The binder covered a broad, mostly β-stranded surface on an autotransporter domain-containing protein from Neisseria meningitidis, where hydrophobic patches lay among polar and acidic side chains. The binder was a 120-residue nanobody, numbered here sequentially along its chain. All structures and binding changes below were predicted by computation, and none was observed experimentally.

Target sequence: MGYEKYKDTEVGEKTTINVEREAFYTKAHADLTSDLGSGWYLNPWAEVKVDLNAKLKQNATVSGASSNINAKTRGWGVGVGANIGKQITDTVGIEAGPFYKHRHFKASGDFVLDGENTRVDPTKINEYGVRVGVKF

Starting nanobody: QVQLQESGGGLVQAGGSLRLSCAASGSGFAISFMGWYRQAPGKQRELVAHSINRDNTDYADSVKGRFTISRDNAKNTVYLQMNSLKPEDTAVYYCNANVIYLYGSPKSYWGQGTQVTVSS

Folding the sequences together gives this model.
């Protein structure tokens, strides 16, 4: 069981928009560390994340008028990667490796916008890159 | 990604009418609010009309009573009905929209603009 929250704000010419997303989720993570010798190691990993309850709030102010939107959002994600690392001391290592993550958000619940019920269609997010880190 | 495409501009005689449309394309978003701006040659871009929802619209003083903003949320399209046009209304009209995403930072988008020319 986990919890996450983020906030962000965009300030435009005559607009201010605040977004807040809150989620309770469950996550499973699996990894394996293979000793490659001489302090080197390989660490493939995979994870799955499922939102149990998630909400999106958006407040927009435009030229002194404002609106508030609340929407239920739920999604799931998977991630895979592999770290290659080197133990520098008995307690400190340096590692790096590629990763790929995919998140899928189901269509939102209905919310009122402009006096009408509306929703956001499903959304997919792909993220990939290289992570660098220190292991203690 | 959201793309905004304006249409409906053109040449019209003073006293005439035009209807501008702005359609948002893409997936995974809803339109939070939409508005119209215009920019005449040599001038700063100015707000023409905003609609945050049907009960909260705002117009520039120079267009009140002549212009009406409306939207069709099912088509992700906003309209600007321009009546009793004056030569002073000549400008490039830009659509501006803010969108709601299920995840990520809020974003605003601009169209490429459509020319409106009002002759005497």
């Amino acid at each position: 069981m986990g919890y996450e929250k983020y906030k962000d704000t965009e300030v435009g010419e005559k607009t201010t928009i605040n977004v807040e997303r809150e989620a309770f989720y469950t996550k499973a993570h699996a990894d394996l560390t293979s000793d490659l010798g001489s302090g080197w190691y390989l660490n493939p990993w995979a994870e799955v994340k499922v939102d149990l309850n998630a909400k999106l709030k958006q407040n927009a102010t435009v030229s002194g008028a404002s609106s508030n939107i609340n929407a239920k959002t739920r999604g799931w994600g998977v991630g895979v990667g592999a770290n290659i690392g080197k133990q520098i001391t008995d307690t400190v290592g340096i590692e790096a490796g590629p990763f790929y993550k995919h998140r899928h958000f189901k269509a939102s619940g209905d919310f009122v916008l402009d006096g009408e019920n509306t929703r956001v269609d499903p959304t997919k997010i792909n993220e990939y890159g290289v992570r660098v880190g220190v292991k203690f | 990604q959201v793309q905004l495409q304006e249409s409906g501009g053109g040449l019209v005689q003073a006293g005439g009418s035009l209807r501008l449309s702005c359609a948002a394309s893409g997936s995974g978003f809803a339109i939070s609010f939409m508005g119209w701006y215009r920019q005449a040659p040599g001038k700063q871009r100015e707000l023409v009309a905003h609609s945050i929802n049907r009960d909260n619209t705002d117009y520039a003083d120079s267009v009140k009573g002549r212009f009406t903003i409306s939207r069709d949320n099912a088509k992700n399209t906003v309209y600007l009905q321009m009546n009793s046009l004056k030569p002073e209304d000549t400008a490039v009209y830009y659509c501006n929209a803010n969108v709601i995403y299920l995840y990520g930072s809020p974003k605003s988008y601009w169209g490429q603009g459509t020319q409106v020319t009002v002759s005497s």

At the start, CDR3 reached from target Asp8 and Glu10 across to Phe105 and Phe111. CDR1 met target Gln58 and Ile17, CDR2 lay over target Val62 and Asp114, and framework Arg45 formed a salt bridge with target Glu13. Each variant made three swaps in the baseline, the best nanobody so far, so no outcome isolated a single swap.

## Variant 1

By the model's reckoning, p.Ile52Thr/p.Asn53Ser/p.Tyr103Trp was a weaker binder than the starting baseline. In CDR2, Ile52 had covered target Ala60, Val62 and Ala65 through Ser67, whereas threonine only grazed Val62. Ser53 nearly lost target Asp114, while CDR3 Trp103 kept tyrosine's partners. The smaller CDR2 side chains probably sacrificed useful packing.

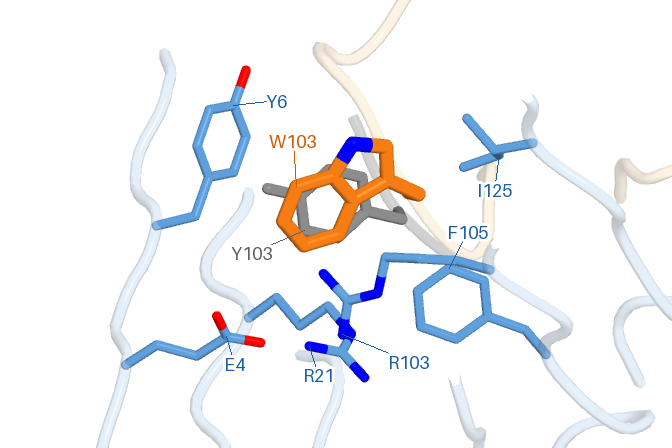
Close-up of p.Tyr103Trp, with the old side chain gray, the new one orange, and target residues including Arg21, Phe105 and Ile125 blue. These views use one predicted model apiece and draw its polar contacts as dashes; the description keeps to bonds found in a majority of the models.

## Variant 2

In simulations of the complex, p.Ser32Gln/p.Arg54Lys/p.Ser108Asn was predicted to bind more favorably than the baseline. CDR1 Ser32 had hydrogen-bonded to target Gln58 alone. The longer glutamine reached the side chains and backbones of both Gln58 and Ser67, a plausible source of the gain. Lys54 and Asn108 preserved backbone bonds to target Asp114 and Glu10, respectively, and Asn108 added contact with target Thr15. All three swaps were carried forward.

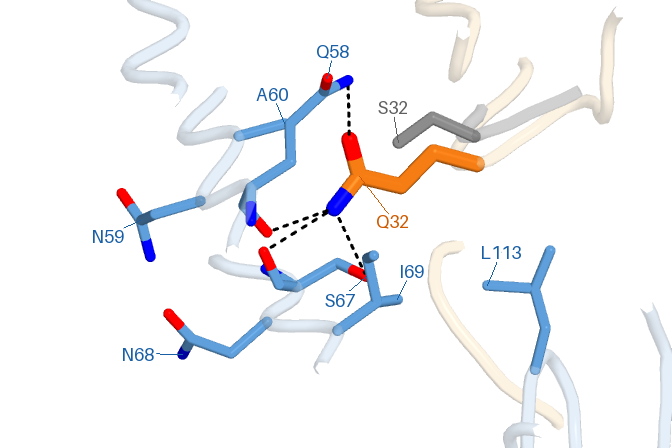
The p.Ser32Gln swap beside target Gln58 and Ser67.

## Variant 3

With p.Asn98Met/p.Leu102Ser/p.Ser105Arg in CDR3, predicted binding appeared enhanced. Asn98 had touched target Ile17 and Ala60; methionine lay against Thr15, Ile17 and Val62, a largely nonpolar patch suited to it. Ser102 gave up some of leucine's packing but made backbone hydrogen bonds to target Arg21 and Thr73. These gains apparently outweighed Arg105 losing serine's bonds to target Tyr6 and Asp8. This became the baseline.

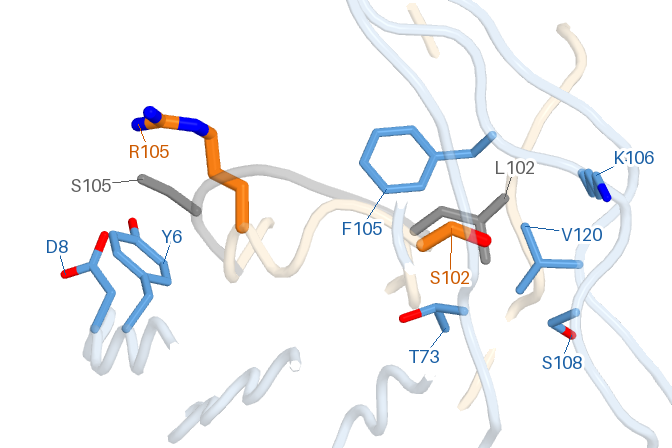
The p.Leu102Ser/p.Ser105Arg swaps with target Tyr6, Asp8, Thr73 and Phe105.

## Variant 4

Calculations indicated that p.Asn53Lys/p.Ile100Thr/p.Lys107Val disfavored complex formation, so the baseline stayed. Lys53 gained a bond to the backbone of target Ser66, and Thr100 one to target Gln58. However, Thr100 lost isoleucine's hydrophobic contact with target Phe111, and Val107 made no lasting contact. The nanobody shifted and Gln32 lost hydrogen bonds, which the new ones seemingly could not replace.

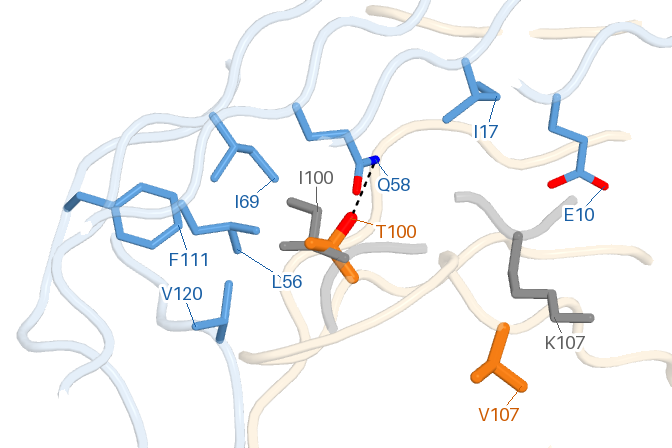
The p.Ile100Thr/p.Lys107Val swaps with target Glu10, Gln58 and Phe111.

## Variant 5

The computed effect of p.Gly28Asp/p.Ile31Ser/p.Val99Ile on binding was very unfavorable, and the swaps were dropped. CDR1 Gly28 and Ile31 had only brushed the target, while the backbone of CDR3 Val99 bonded to target Gln58. The variant could not be placed reliably, leaving the cause unclear.

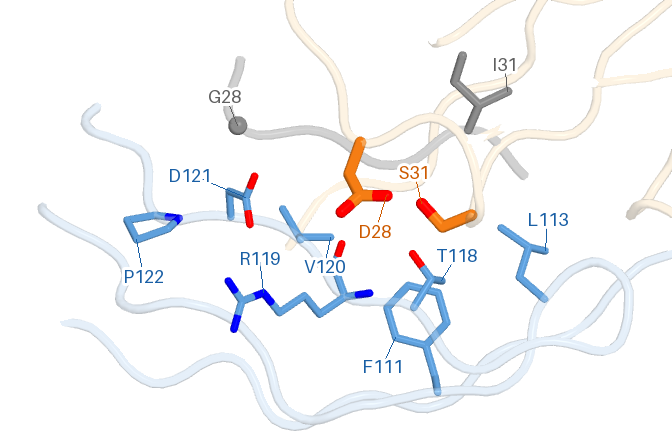
The p.Gly28Asp/p.Ile31Ser swaps, overlaid on the baseline pose, near target Leu113 and Asp121.

## Variant 6

With p.Phe29Leu/p.Ala30Gln/p.Lys107Arg in place, the modelled binder fell far short of the baseline, which was retained. In CDR1, Gln30 leaned on target Arg119 more than alanine had, and Leu29 traded a glancing contact with target Val120 for one with Asp121. Arg107 lost lysine's faint contacts. These small differences did not explain the large decline.

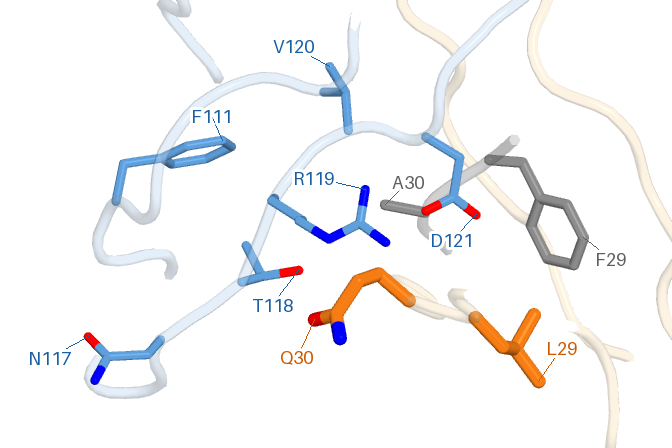
The p.Phe29Leu/p.Ala30Gln swaps beside target Arg119, Val120 and Asp121.

## Variant 7

The model rated p.Ile31Arg/p.Ser102Gly/p.Asn108Val a much weaker binder than the baseline, and it was discarded. No dependable pose emerged. Valine could not have kept Asn108's side-chain bond to target Thr15, and glycine may have loosened CDR3 where Ser102 had bonded to target Arg21 and Thr73.

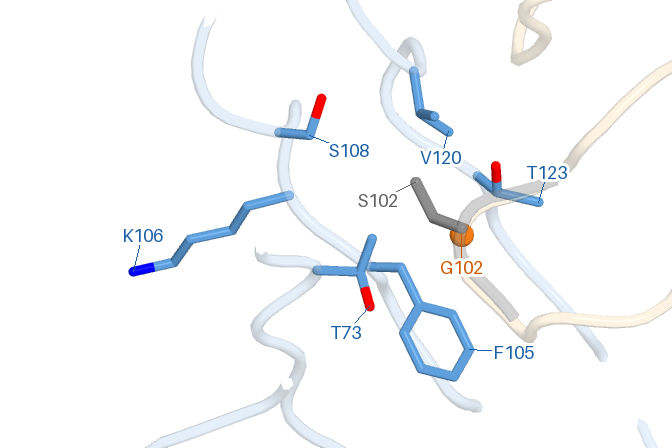
The p.Ser102Gly swap near target Thr73 and Phe105.

## Variant 8

In simulations, p.Phe29Tyr/p.Lys54Ser/p.Tyr101Asp was predicted to bind far less favorably than the baseline and was not kept. Two formerly peripheral positions gained hydrogen bonds, Tyr29 through its backbone to target Thr118 and Arg119, and Asp101 to target Thr123. Ser54 added one to target Asp114. Yet the nanobody moved and Gln32 lost its bonds to target Gln58, suggesting that the new bonds came at the expense of more valuable ones.

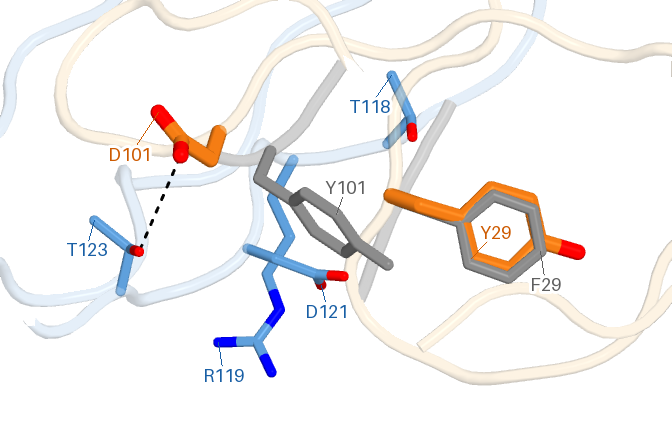
The p.Phe29Tyr/p.Tyr101Asp swaps near target Thr118, Arg119 and Thr123, with the old binder overlaid on the new pose.

## Variant 9

In the presence of p.His50Tyr/p.Gly104Val/p.Pro106Ala, modelled binding appeared enhanced. CDR3 Gly104 had hardly met the surface, whereas valine nestled against target Tyr6, Lys7, Asp8, Glu20 and Arg21. Ala106 kept most of proline's contacts and added a backbone bond to target Asp8, possibly because alanine has the amide hydrogen that proline lacks. In CDR2, Tyr50 extended histidine's contact with target Val62 to Ala65. This became the baseline.

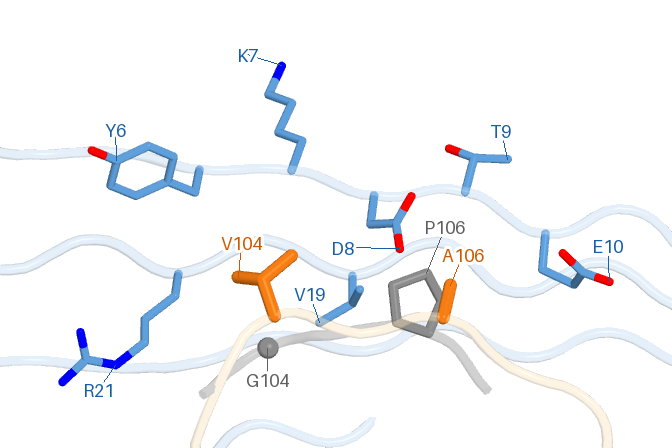
The p.Gly104Val/p.Pro106Ala swaps with target Tyr6, Asp8 and Arg21.

## Variant 10

Calculations indicated that p.Ala30Trp/p.Tyr103Trp/p.Val104Leu strongly disfavored complex formation, and the baseline stood. Every swap added bulk, including where Val104 already fitted against target Tyr6 and Arg21. Crowding was a possible cause, but there was no trustworthy pose to confirm it.

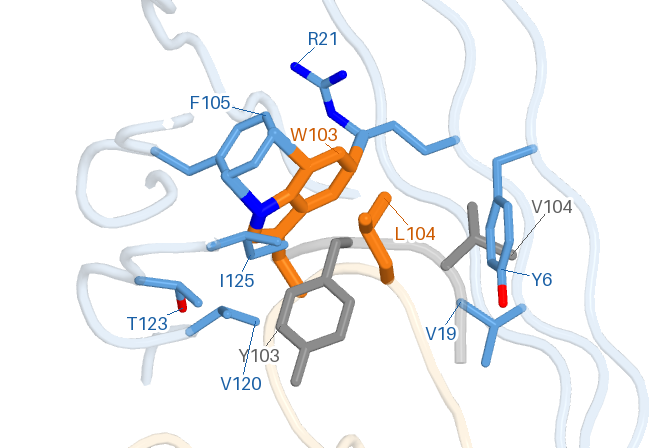
The p.Tyr103Trp/p.Val104Leu swaps near target Tyr6, Arg21 and Phe105.

## Variant 11

For p.Gly28Ile/p.Arg105Lys/p.Lys107His, the predicted effect was strongly unfavorable, and the swaps were dropped. The replaced residues had all made marginal contacts, and the variant's placement was uncertain, so contacts offered no explanation. CDR1 may have needed glycine's small size or backbone freedom.

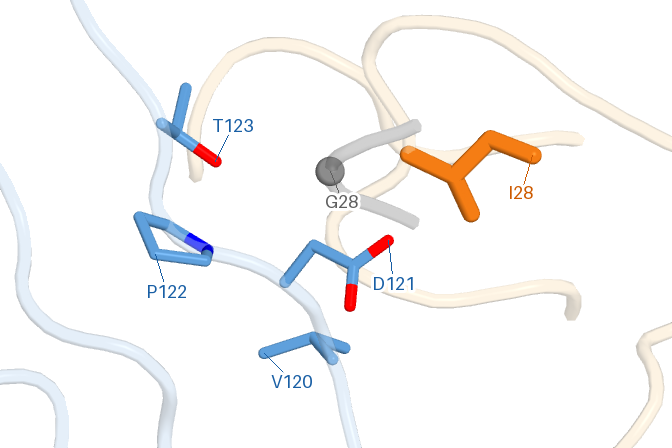
The p.Gly28Ile swap beside target Val120 through Thr123.

## Variant 12

With p.Lys54Arg/p.Ser102Leu/p.Ala106Pro restoring three starting residues, the binder was predicted to underperform the baseline, which stayed. Arg54 and Leu102 regained packing, but position 102 lost its backbone bonds to target Arg21 and Thr73, and position 106 its bond to target Asp8. Val104 also lost much of its contact. Close backbone approach by CDR3 seemed worth more than the recovered packing.

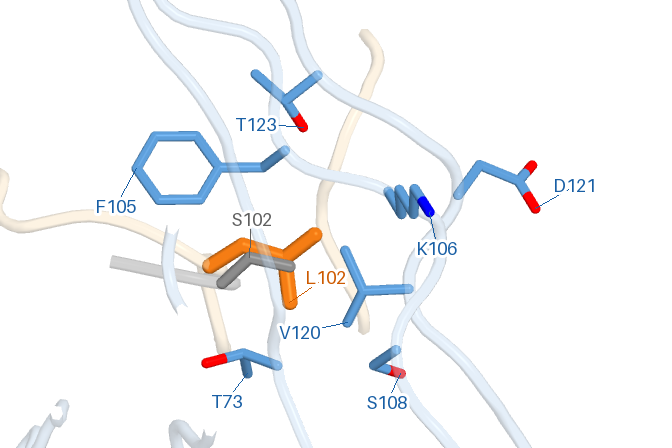
The p.Ser102Leu swap with target Thr73, Phe105 and Val120.

## Variant 13

By the model's reckoning, p.Tyr101Phe/p.Tyr103Phe/p.Arg105His was about as good a binder as the baseline and did not replace it. Phe103 rested on target Phe105 and Ile125 just as tyrosine had, while binder positions 101 and 105 remained peripheral. Both CDR3 hydroxyls therefore looked dispensable.

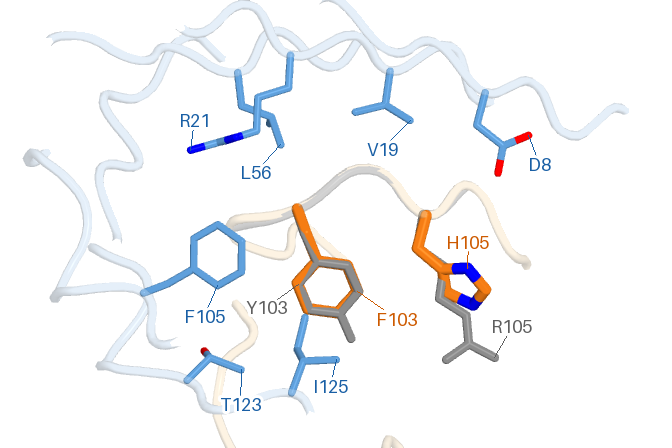
The p.Tyr103Phe/p.Arg105His swaps with target Asp8, Phe105 and Ile125.

## Variant 14

In the simulated complex, p.Ala30Trp/p.Tyr50Met/p.Val104Trp was computed to bind far less favorably than the baseline and was discarded. Met50 lost tyrosine's hold on target Val62 and Ala65. Trp104 reached target Phe105 and Ile125 but left Lys7, Asp8 and Glu20. Trp30 bonded to target Gln58, while Val99 lost its own bond there and Gln32 loosened from target Ser67. The large rings may have displaced established contacts.

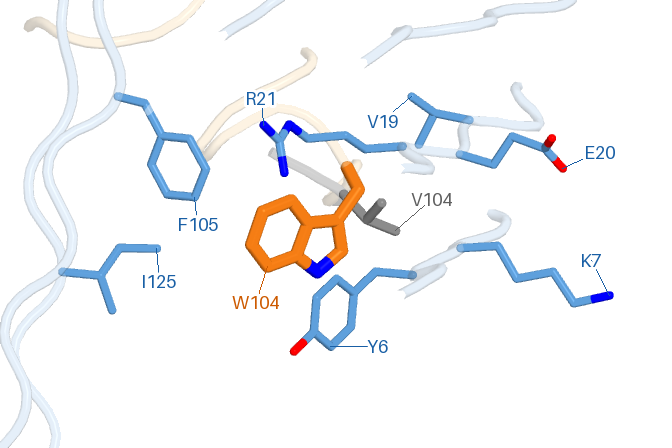
The p.Val104Trp swap among target Tyr6, Arg21, Phe105 and Ile125.

## Variant 15

In the presence of p.Ala30Ile/p.Tyr50Trp/p.Asn53His, computed binding appeared essentially unaffected, so the baseline remained. Ile30 firmed up alanine's light contact with target Arg119 and Val120, Trp50 kept a ring on target Val62, and His53 stayed against target Asp114. Framework Asn73 lost its bond to that aspartate, perhaps offsetting any gain.

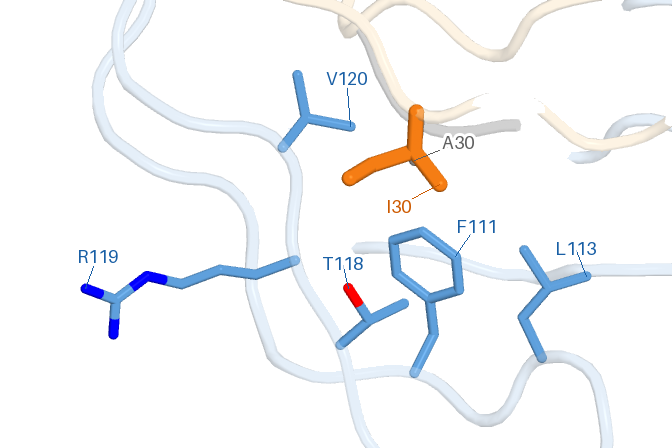
The p.Ala30Ile swap beside target Arg119 and Val120.

## Variant 16

Calculations indicated that p.Gly28Pro/p.Ile52Arg/p.Ser102Thr heavily disfavored the complex, and the swaps were dropped. Without a reliable pose, any explanation was tentative. Arginine put a charge where Ile52 had covered target Val62 and Ala65, proline restricted the CDR1 backbone, and threonine added a branch beside CDR3's backbone bonds.

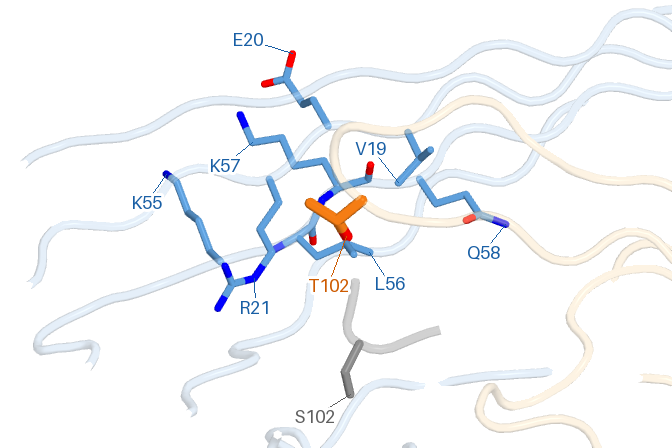
The p.Ser102Thr swap, overlaid on the baseline pose, with target Val19, Arg21 and Leu56.

## Variant 17

The predicted effect of p.Gly28Ser/p.Tyr50Phe/p.Lys107Phe was very unfavorable, leaving the baseline unchanged. Ser28 and Phe107 lost their predecessors' light contacts, and Phe50 kept target Val62 but lost Ala65. Elsewhere, Gln32 lost bonds to target Gln58 and the Ser67 backbone, so some of the damage may have been indirect.

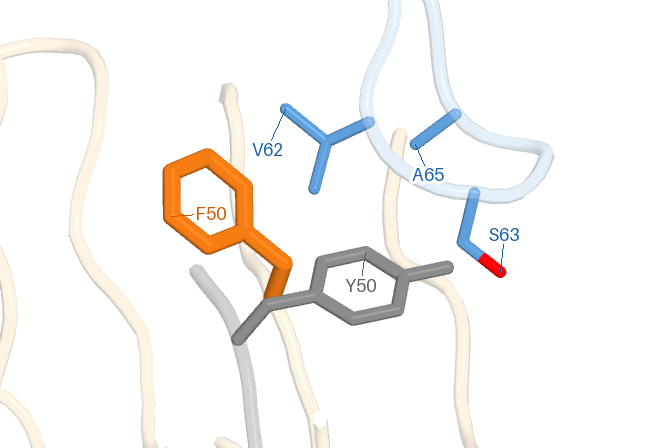
The p.Tyr50Phe swap beside target Val62, Ser63 and Ala65.

## Variant 18

With p.Gln32Leu/p.Ala106Pro/p.Asn108Ser in place, the binder was predicted to trail the baseline by a wide margin and was not kept. Its placement was unresolved, but leucine could not have reproduced Gln32's hydrogen bonds to target Gln58 and Ser67. Proline probably also removed the backbone bond to target Asp8.

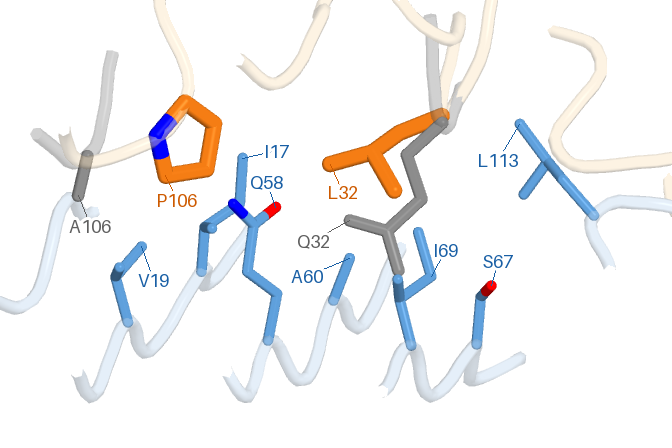
The p.Gln32Leu/p.Ala106Pro swaps with target Ile17, Gln58 and Ser67.

## What the predictions favored

The best design overall was variant 9, which also carried the swaps of variants 2 and 3 and was predicted to bind far better than the starting nanobody.

Final nanobody: QVQLQESGGGLVQAGGSLRLSCAASGSGFAIQFMGWYRQAPGKQRELVAYSINKDNTDYADSVKGRFTISRDNAKNTVYLQMNSLKPEDTAVYYCNAMVIYSYVRAKNYWGQGTQVTVSS

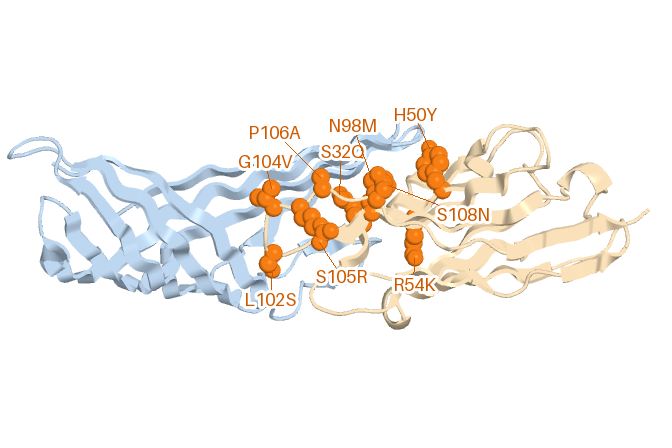
The whole final complex, with the target pale blue, the binder pale orange, and side chains that differ from the start as orange spheres.

In CDR1, the predictions favored glutamine at binder position 32, long and polar enough to bridge target Gln58 and Ser67. In CDR2, they favored an aromatic ring at 50 and isoleucine at 52 over the target's Val62 patch, with positions 53 and 54 against target Asp114.

In CDR3, the preferred pattern combined hydrophobic packing with backbone hydrogen bonds. Met98 covered target Ile17, Ile100 met target Ile69 and Phe111, and tyrosine or phenylalanine at 103 lay on target Phe105 and Ile125. Compact Val104 filled space beside target Tyr6, while small Ser102 and Ala106 apparently let the backbone bond to the target.

The predictions argued against replacing Gly28, enlarging Val104 or restoring Pro106, although each was tested only alongside other swaps. They also disfavored variants that gained peripheral contacts while weakening Gln32's hydrogen bonds.